The target is the chaperone NapD from Rhodocyclales.

Target sequence: MEEVHEEIHIAGILVQVRPEHAATVSRQVAAMPNAEVCAQGEGGKLVVVCESEGADAMLALLAAIRELPGVANVALVYQHAESRSAMEEEISDEADSTRVL

Starting nanobody, numbered sequentially along the chain: QVQLVESGGGLVRPGGSLRLSCAASGSAPIFVLMGWYRQAPGKQRELVARITYLGRTEYADSVKGRFTISRDNAKNAVYLQMNSLKPEDTAVYYCNAVLLSPDNPEYWGQGTQVTVSS

Here is the predicted structure of the unmutated complex.
Amino acid sequence: MEEVHEEIHIAGILVQVRPEHAATVSRQVAAMPNAEVCAQGEGGKLVVVCESEGADAMLALLAAIRELPGVANVALVYQHAESRSAMEEEISDEADSTRVL
Amino acid sequence: QVQLVESGGGLVRPGGSLRLSCAASGSAPIFVLMGWYRQAPGKQRELVARITYLGRTEYADSVKGRFTISRDNAKNAVYLQMNSLKPEDTAVYYCNAVLLSPDNPEYWGQGTQVTVSS
């Protein structure tokens, strides 16, 4: 069974940035395909939503954010994989979601 | 705390149009996924359309080309433009949204009736 790029991966992350880099990192994230800064908190915290087709693309996007100058930490807050067909079981269980409880 | 309120339903003739709206109450929630489901009497609730935070969309085959989903992230609102309506579109339409949080709770509106009849 080969994955054929019909999965949509959605991640919500908390990005901790040194405060003097927050504006620059925000612009860099906004320039990335498939990422957007949704909110900015105090102390250099950014809430970022990332979307991709396939898990490999998501991992690459997260790694690129982690490597931006001034980023001290990236914490996964939400993760979800969604199949465009209703047949893919992995979508509902791959996010570290409380739905399984 | 979060409540989803639908509006825009009603009675319309075949071939007509309706626009459904759903807005979220609450302090600045961020929804990673919003959408519309529908349920006709005696049937299971089915996906109609959904849209991600960045604007990626999915539609049920039965509505493609006739319905358009959109969202306004600043207002925490999602919309469904329904054109070329058919009697088989008759159902209660429910707004659905998934919150960005560790628990990723799912919220449902109470539903708005759409009736397509001559």

All structures and effects here are computed, so each verdict comes from a prediction and none from an experiment.

## Candidate 1: Arg50

Problem: What happens if the binder's arginine 50, in CDR2, changes to methionine?

Solution: The mutation is predicted to be deleterious. Arg50 forms a salt bridge with the target's Glu82, and with methionine no reliable complex emerges. The long side chain probably needs its positive charge. The starting sequence remains the working design.

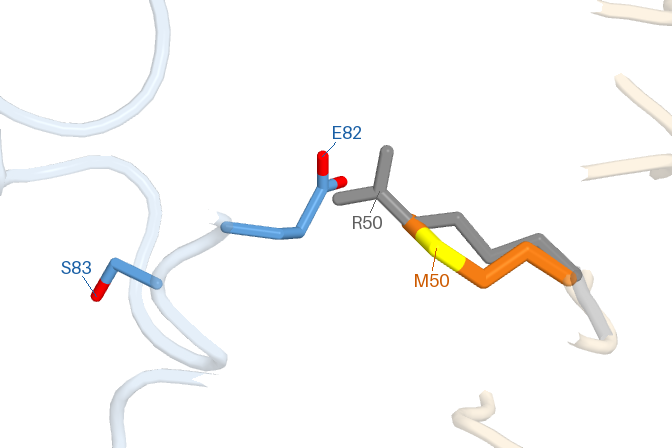
Arginine 50 to methionine, overlaid on the earlier pose near the target's Glu82 and Ser83, with the old side chain gray, the new one orange and target residues blue. In every panel, a dashed line is a polar contact in that particular model; the description keeps to bonds found in a majority of the models.

## Candidate 2: Tyr53

Problem: How does tyrosine 53 to aspartate, in CDR2, fare?

Solution: Predicted binding is much weaker. Tyr53 lies against the target's Glu36, Cys38 and Val49, and its backbone hydrogen-bonds to Glu51. Aspartate removes the ring and brings negative charge toward two glutamates, which may be why the binder finds no dependable placement. Tyrosine stays.

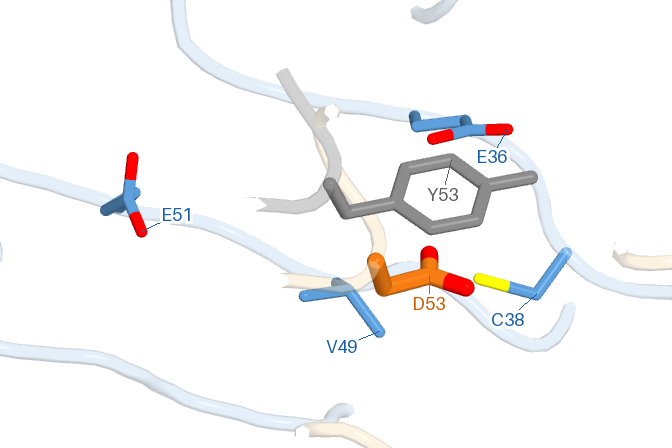
Tyrosine 53 to aspartate, with the target's Glu36, Cys38, Val49 and Glu51.

## Candidate 3: Tyr53 and Glu106

Problem: What about tyrosine 53 to phenylalanine, together with glutamate 106 to tyrosine in CDR3?

Solution: The pair is predicted to be deleterious. Phe53 keeps tyrosine's contacts, and the previously unengaged position 106 gains a hydrogen bond to the target's Glu82. The binder shifts, and its Glu58 forms a salt bridge with the target's Arg84. These contacts don't explain the loss, and neither mutation can be singled out. Both are dropped.

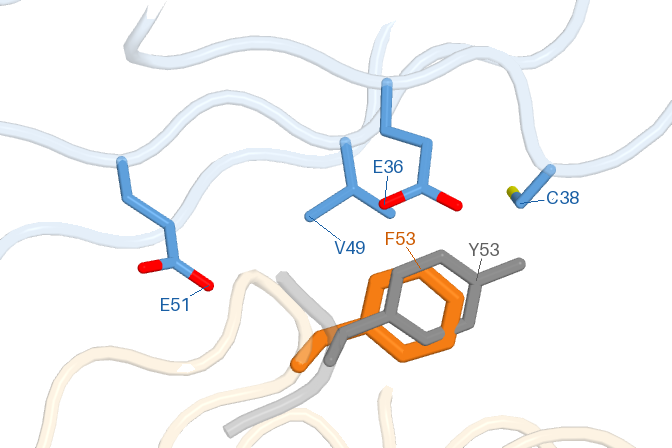
Tyrosine 53 to phenylalanine, with the target's Glu36, Cys38, Val49 and Glu51.

## Candidate 4: Leu54 and Ser101

Problem: What follows from leucine 54 to tyrosine in CDR2, plus serine 101 to leucine in CDR3?

Solution: Predicted binding is far weaker, and neither is kept. Leu54 nestles against the target's Asn34, Ala35, Glu36 and Glu51, while Ser101 only grazes Val77 and Tyr78. With both enlarged, the complex cannot be modelled reliably. Crowding is plausible at either site.

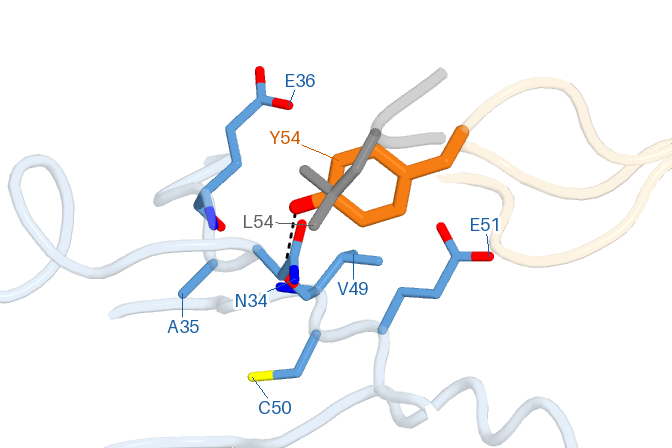
Leucine 54 to tyrosine, with the target's Asn34 to Glu36 and Val49 to Glu51.

## Candidate 5: Glu58

Problem: What does glutamate 58 to arginine, in CDR2, do?

Solution: It is predicted to be beneficial and joins the working design. Glu58 only brushes the target's Arg84, whereas arginine rests on Ser85. As the binder shifts, its Thr52 gains the target's Ile10, and its Arg50 stops packing against Glu82. A positive charge may simply suit this acidic target better.

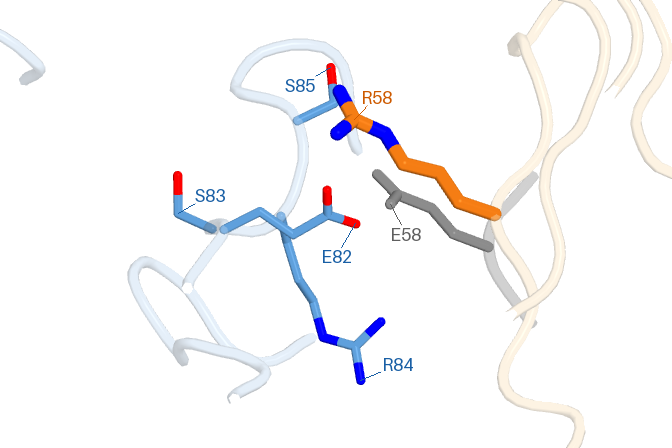
Glutamate 58 to arginine, with the target's Glu82, Ser83, Arg84 and Ser85.

## Candidate 6: Leu54

Problem: How does leucine 54 to tyrosine fare alone?

Solution: The predicted effect is strongly deleterious. Tyrosine gives up the target's Asn34 and Glu51, settling on Glu36 and Cys38. The displaced binder loses Thr52's hydrogen bond to the target's Glu51, and its Arg58 approaches the like-charged Arg84. The ring apparently cannot occupy leucine's niche, so leucine stays.

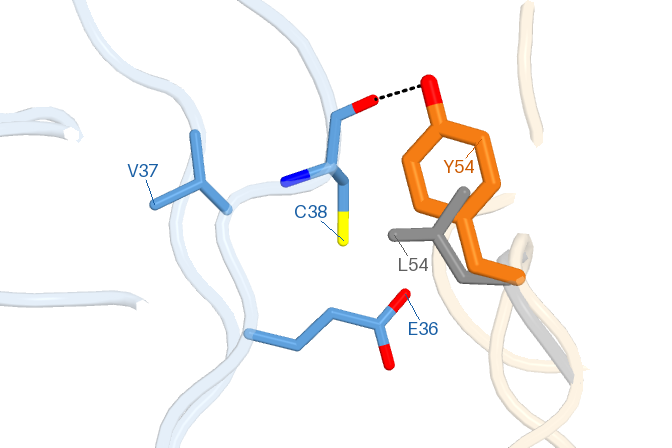
Leucine 54 to tyrosine, with the old binder overlaid on the new pose beside the target's Glu36, Val37 and Cys38.

## Candidate 7: Asp103

Problem: Does aspartate 103 to serine, in CDR3, matter?

Solution: The prediction is neutral. Neither residue makes lasting contact with the target, which likely explains the tolerance, although a shift lets the binder's Arg50 pack against Glu82 again. The working design is unchanged.

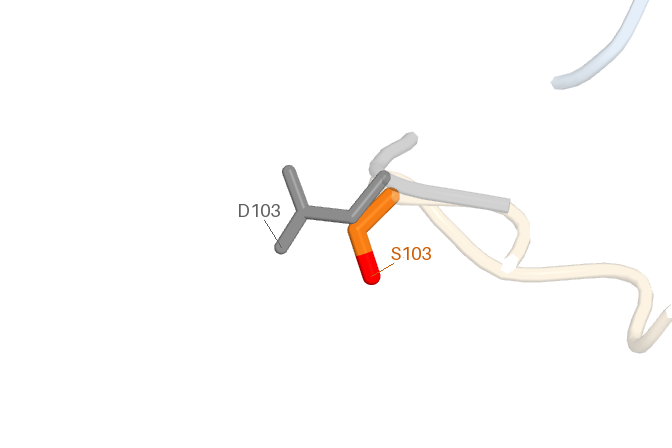
Aspartate 103 to serine, with no target residue near enough to draw.

## Candidate 8: Arg56

Problem: What is the effect of arginine 56 to asparagine, in CDR2?

Solution: Predicted binding is about the same. Arg56 makes salt bridges with the target's Glu51 and Glu53 and a hydrogen bond to Asn34. Asparagine instead hydrogen-bonds to Glu51 and touches Ile8, seemingly an even trade. Arginine is retained.

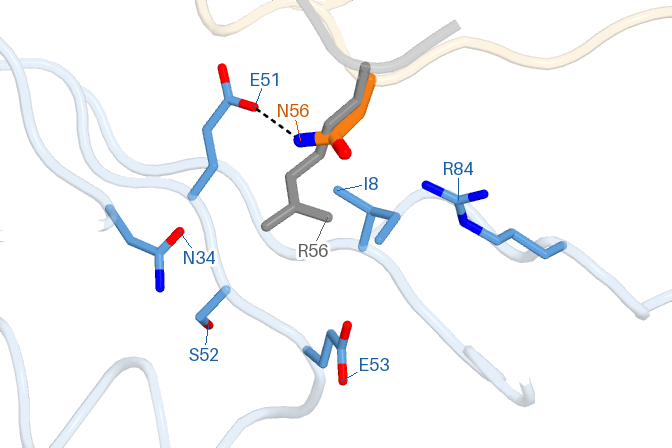
Arginine 56 to asparagine, with the target's Ile8, Asn34, Glu51, Glu53 and Arg84.

## Candidate 9: Thr52

Problem: What if threonine 52, in CDR2, becomes lysine?

Solution: Much weaker binding is predicted, and lysine is discarded. Thr52 sits against the target's Ile10 and hydrogen-bonds to Glu51. Lysine could in principle pair with that glutamate, yet no trustworthy pose results, suggesting it is too long for the space.

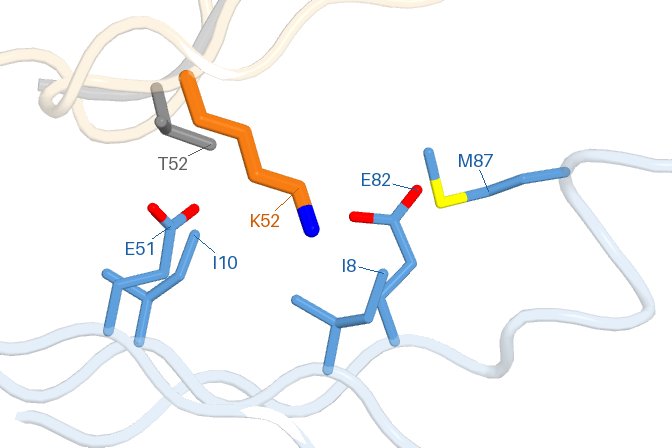
Threonine 52 to lysine, with the target's Ile8, Ile10, Glu51, Glu82 and Met87.

## Candidate 10: Pro102

Problem: How does proline 102 to glycine, in CDR3, turn out?

Solution: It is predicted to be neutral. Proline only skims the target's Val77, and glycine has no consistent contact. The pose moves, but there seems to be little to lose here. Proline remains.

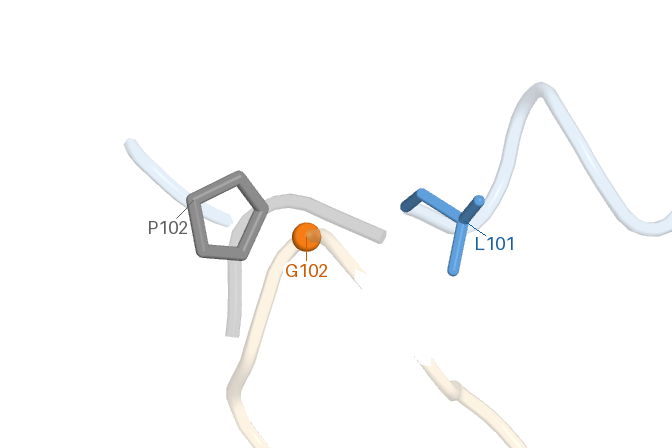
Proline 102 to glycine, with the old binder overlaid on the new pose near the target's Leu101.

## Candidate 11: Thr52

Problem: And threonine 52 to leucine?

Solution: Predicted binding is weaker, so threonine stays. Leucine still touches the target's Ile10 and Glu51 but has no hydroxyl to bond with the glutamate. Hydrogen bonds from the binder's Tyr53 backbone to Glu51 and from Arg56 to Asn34 vanish too. A small polar residue appears to support this whole network.

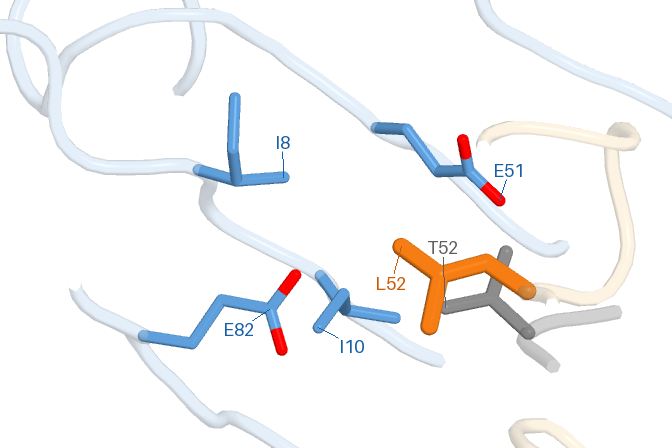
Threonine 52 to leucine, with the target's Ile8, Ile10, Glu51 and Glu82.

## Candidate 12: Leu54

Problem: What does leucine 54 to phenylalanine bring?

Solution: It is predicted to be highly deleterious and is not kept. The ring reaches further, to the target's Ala35, Val49 and Cys50, but the binder moves. Its backbone hydrogen bonds from positions 53 and 54 to the target's Glu51 disappear, as does Arg56's bond to Asn34. Extra packing seems a poor exchange for them.

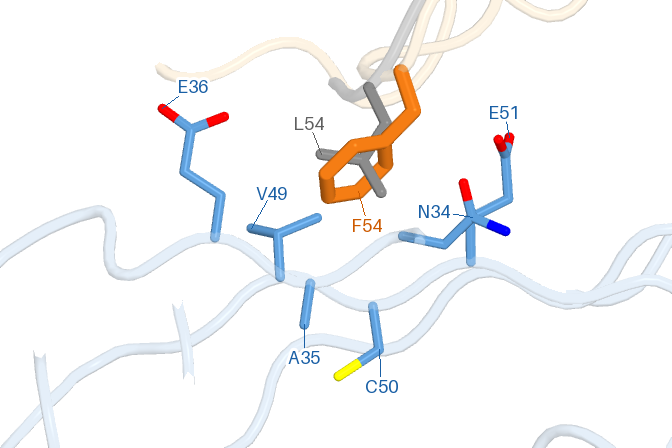
Leucine 54 to phenylalanine, with the target's Asn34 to Glu36 and Val49 to Glu51.

## Candidate 13: Tyr53

Problem: What happens with tyrosine 53 to alanine?

Solution: Predicted binding is far weaker, and tyrosine remains. A methyl group cannot cover the target's Glu36, Cys38 and Val49, and no convincing complex forms. Since alanine adds no charge, losing the ring may also be enough to account for the aspartate result.

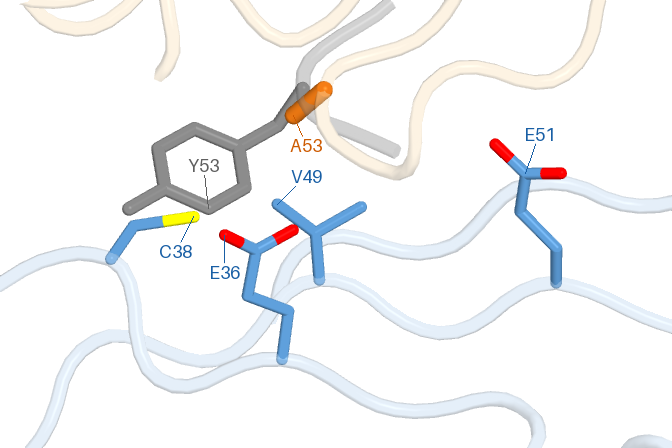
Tyrosine 53 to alanine, with the target's Glu36, Cys38, Val49 and Glu51.

## Candidate 14: Val32

Problem: How does valine 32 to proline, in CDR1, fare?

Solution: Stronger binding is predicted, and Pro32 enters the working design. Both residues lean on the target's Tyr78. The binder shifts, its Leu33 loosens from the target's Ile10, and its Asp61 nears the like-charged Glu88. None of this explains the gain, though proline might stiffen the loop in a useful shape.

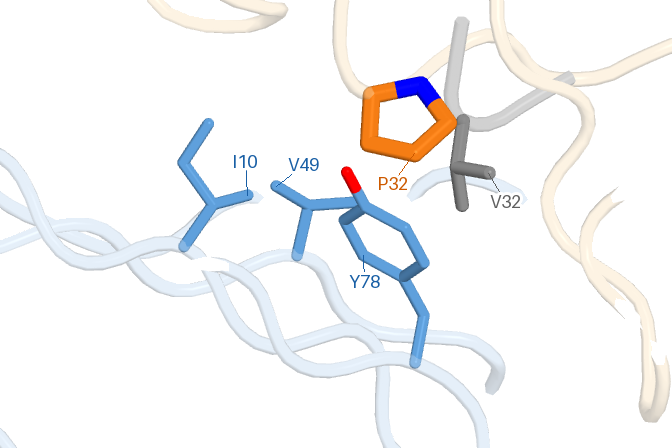
Valine 32 to proline, with the target's Ile10, Val49 and Tyr78.

## Candidate 15: Leu54

Problem: With Pro32 in place, what does leucine 54 to phenylalanine do?

Solution: Predicted binding is again much weaker. The ring adds the target's Val49 and Cys50, and the binder's Pro32 reaches Ile10, but the same hydrogen bonds to Glu51 and Asn34 break. The misfit looks local to CDR2, and leucine stays.

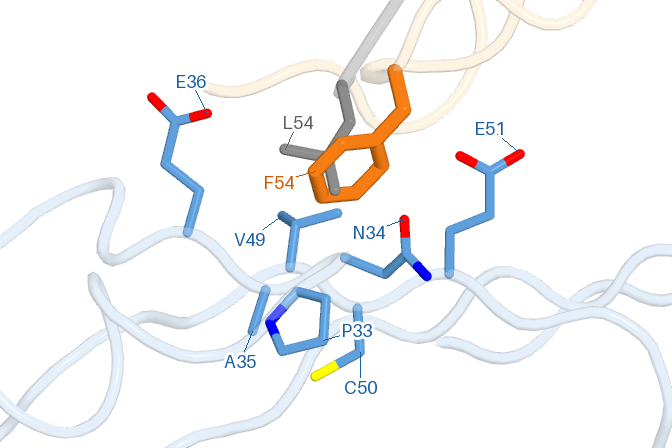
Leucine 54 to phenylalanine, with the target's Pro33 to Glu36 and Val49 to Glu51.

## Candidate 16: Arg58

Problem: What if arginine 58 returns to glutamate?

Solution: The reversal is predicted to be strongly deleterious. In the current pose, Arg58 hydrogen-bonds to the backbone of the target's Glu6 and Ser83 and rests on Met87. Glutamate keeps only Met87, plausibly because it cannot donate hydrogen bonds to backbone carbonyls. Arginine is retained.

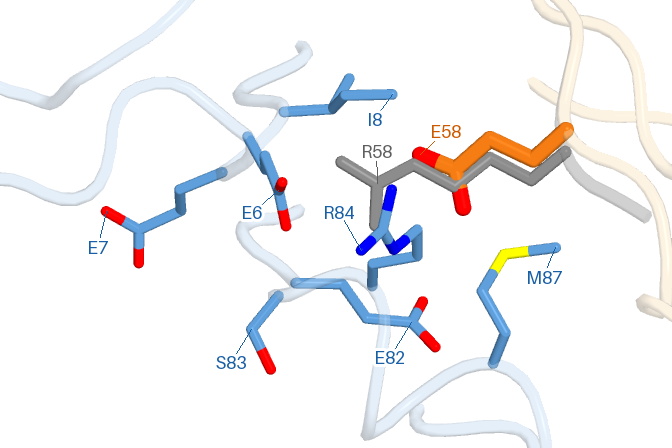
Arginine 58 to glutamate, with the target's Glu6 to Ile8, Glu82 to Arg84 and Met87.

## Candidate 17: Leu33 and Asn104

Problem: What comes of leucine 33 to valine in CDR1, with asparagine 104 to methionine in CDR3?

Solution: Far weaker binding is predicted, and both are dropped. Position 33 contacts the target only lightly with either residue. Met104 stays on the target's Tyr78 but loses asparagine's hydrogen bond to the Val77 backbone, and the binder's Leu100 slips off Val77. The blame cannot be divided between the mutations.

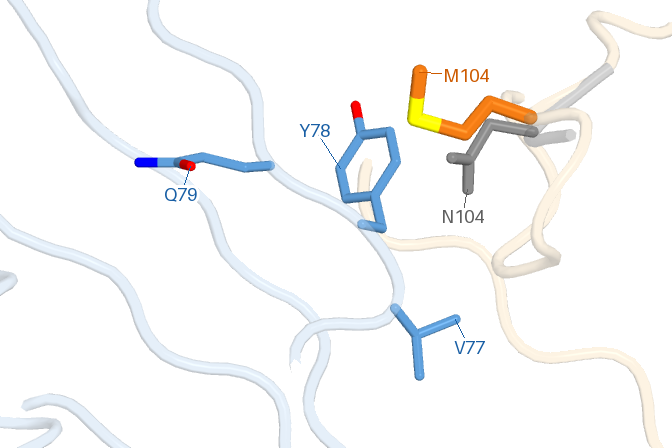
Asparagine 104 to methionine, with the target's Val77, Tyr78 and Gln79.

## Candidate 18: Leu54

Problem: How does leucine 54 to isoleucine compare?

Solution: The predicted effect is strongly deleterious, so leucine stays. Isoleucine touches the same target residues, but the binder shifts and its Tyr53 loses the backbone hydrogen bond to the target's Glu51. With both aromatic residues also faring badly, the site seems to select for leucine's exact shape.

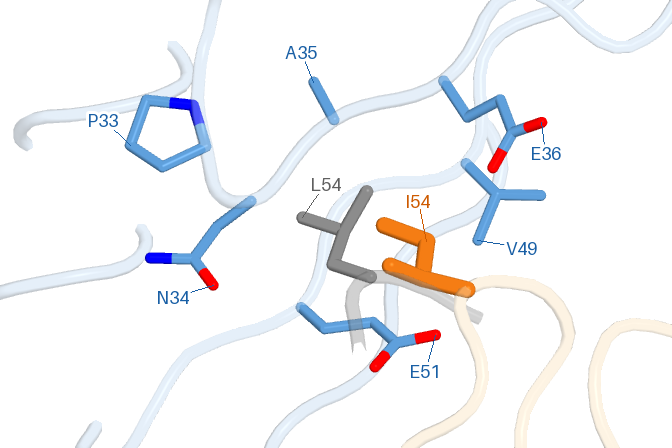
Leucine 54 to isoleucine, with the target's Pro33 to Glu36, Val49 and Glu51.

## Candidate 19: Leu100 and Asn104

Problem: What about leucine 100 to phenylalanine with asparagine 104 to glycine, both in CDR3?

Solution: The pair is predicted to be beneficial and is adopted. Leu100 touches the target's Gly12, Val77 and Tyr78, while phenylalanine trades Tyr78 for Ile13, Val47 and Val49. Gly104 gives up the hydrogen bond to the Val77 backbone, and the binder's Pro102 settles onto Val77. The ring may fill this hydrophobic patch while glycine lets the loop adjust, but their contributions cannot be separated.

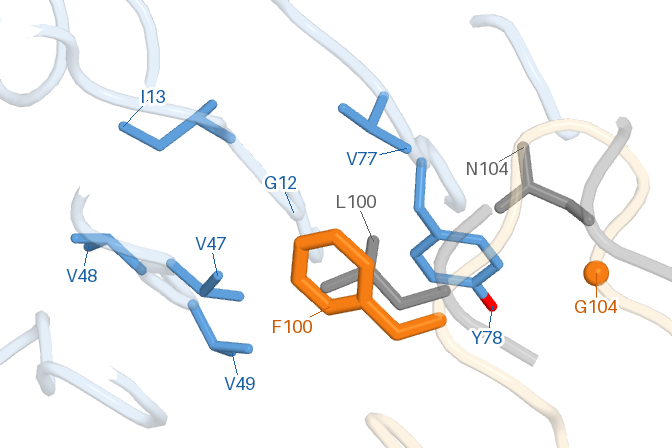
Leucine 100 to phenylalanine and asparagine 104 to glycine, with the target's Gly12, Ile13, Val47 to Val49, Val77 and Tyr78.

## What NapD wants from a binder

The best design carries Pro32, Arg58, Phe100 and Gly104. Its interface is confidently modelled, and its predicted binding is much stronger than the starting nanobody's.

Final sequence: QVQLVESGGGLVRPGGSLRLSCAASGSAPIFPLMGWYRQAPGKQRELVARITYLGRTRYADSVKGRFTISRDNAKNAVYLQMNSLKPEDTAVYYCNAVLFSPDGPEYWGQGTQVTVSS

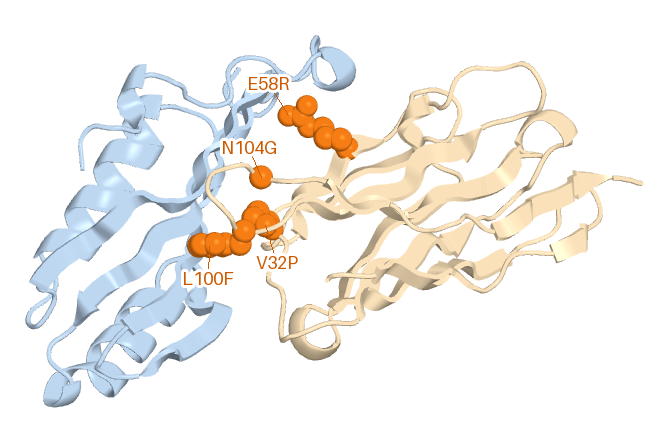
The final complex, with the target pale blue, the binder pale orange and side chains that differ from the start as orange spheres.

The predictions favor a closely fitted CDR2 around the target's Glu51. That means small, hydrogen-bonding threonine at binder position 52, tyrosine's ring at 53 over the target's Glu36, Cys38 and Val49, and leucine at 54. They also favor arginine at 50, paired with the target's Glu82, and at 58, which ends up against Ile8, Arg84 and Met87.

On the target's hydrophobic strands, the models prefer the binder's Pro32 against Tyr78, and Phe100, accompanied by Gly104, over Gly12, Ile13, Val47, Val49 and Val77. Binder positions 56, 102 and 103 each tolerate the one substitution tried.

The changes to avoid, by these predictions, are removing the positive charge at 50 or 58, lengthening 52, stripping the ring from 53 and reshaping 54. Added contact is unlikely to help if it costs the hydrogen bonds to the target's Glu51.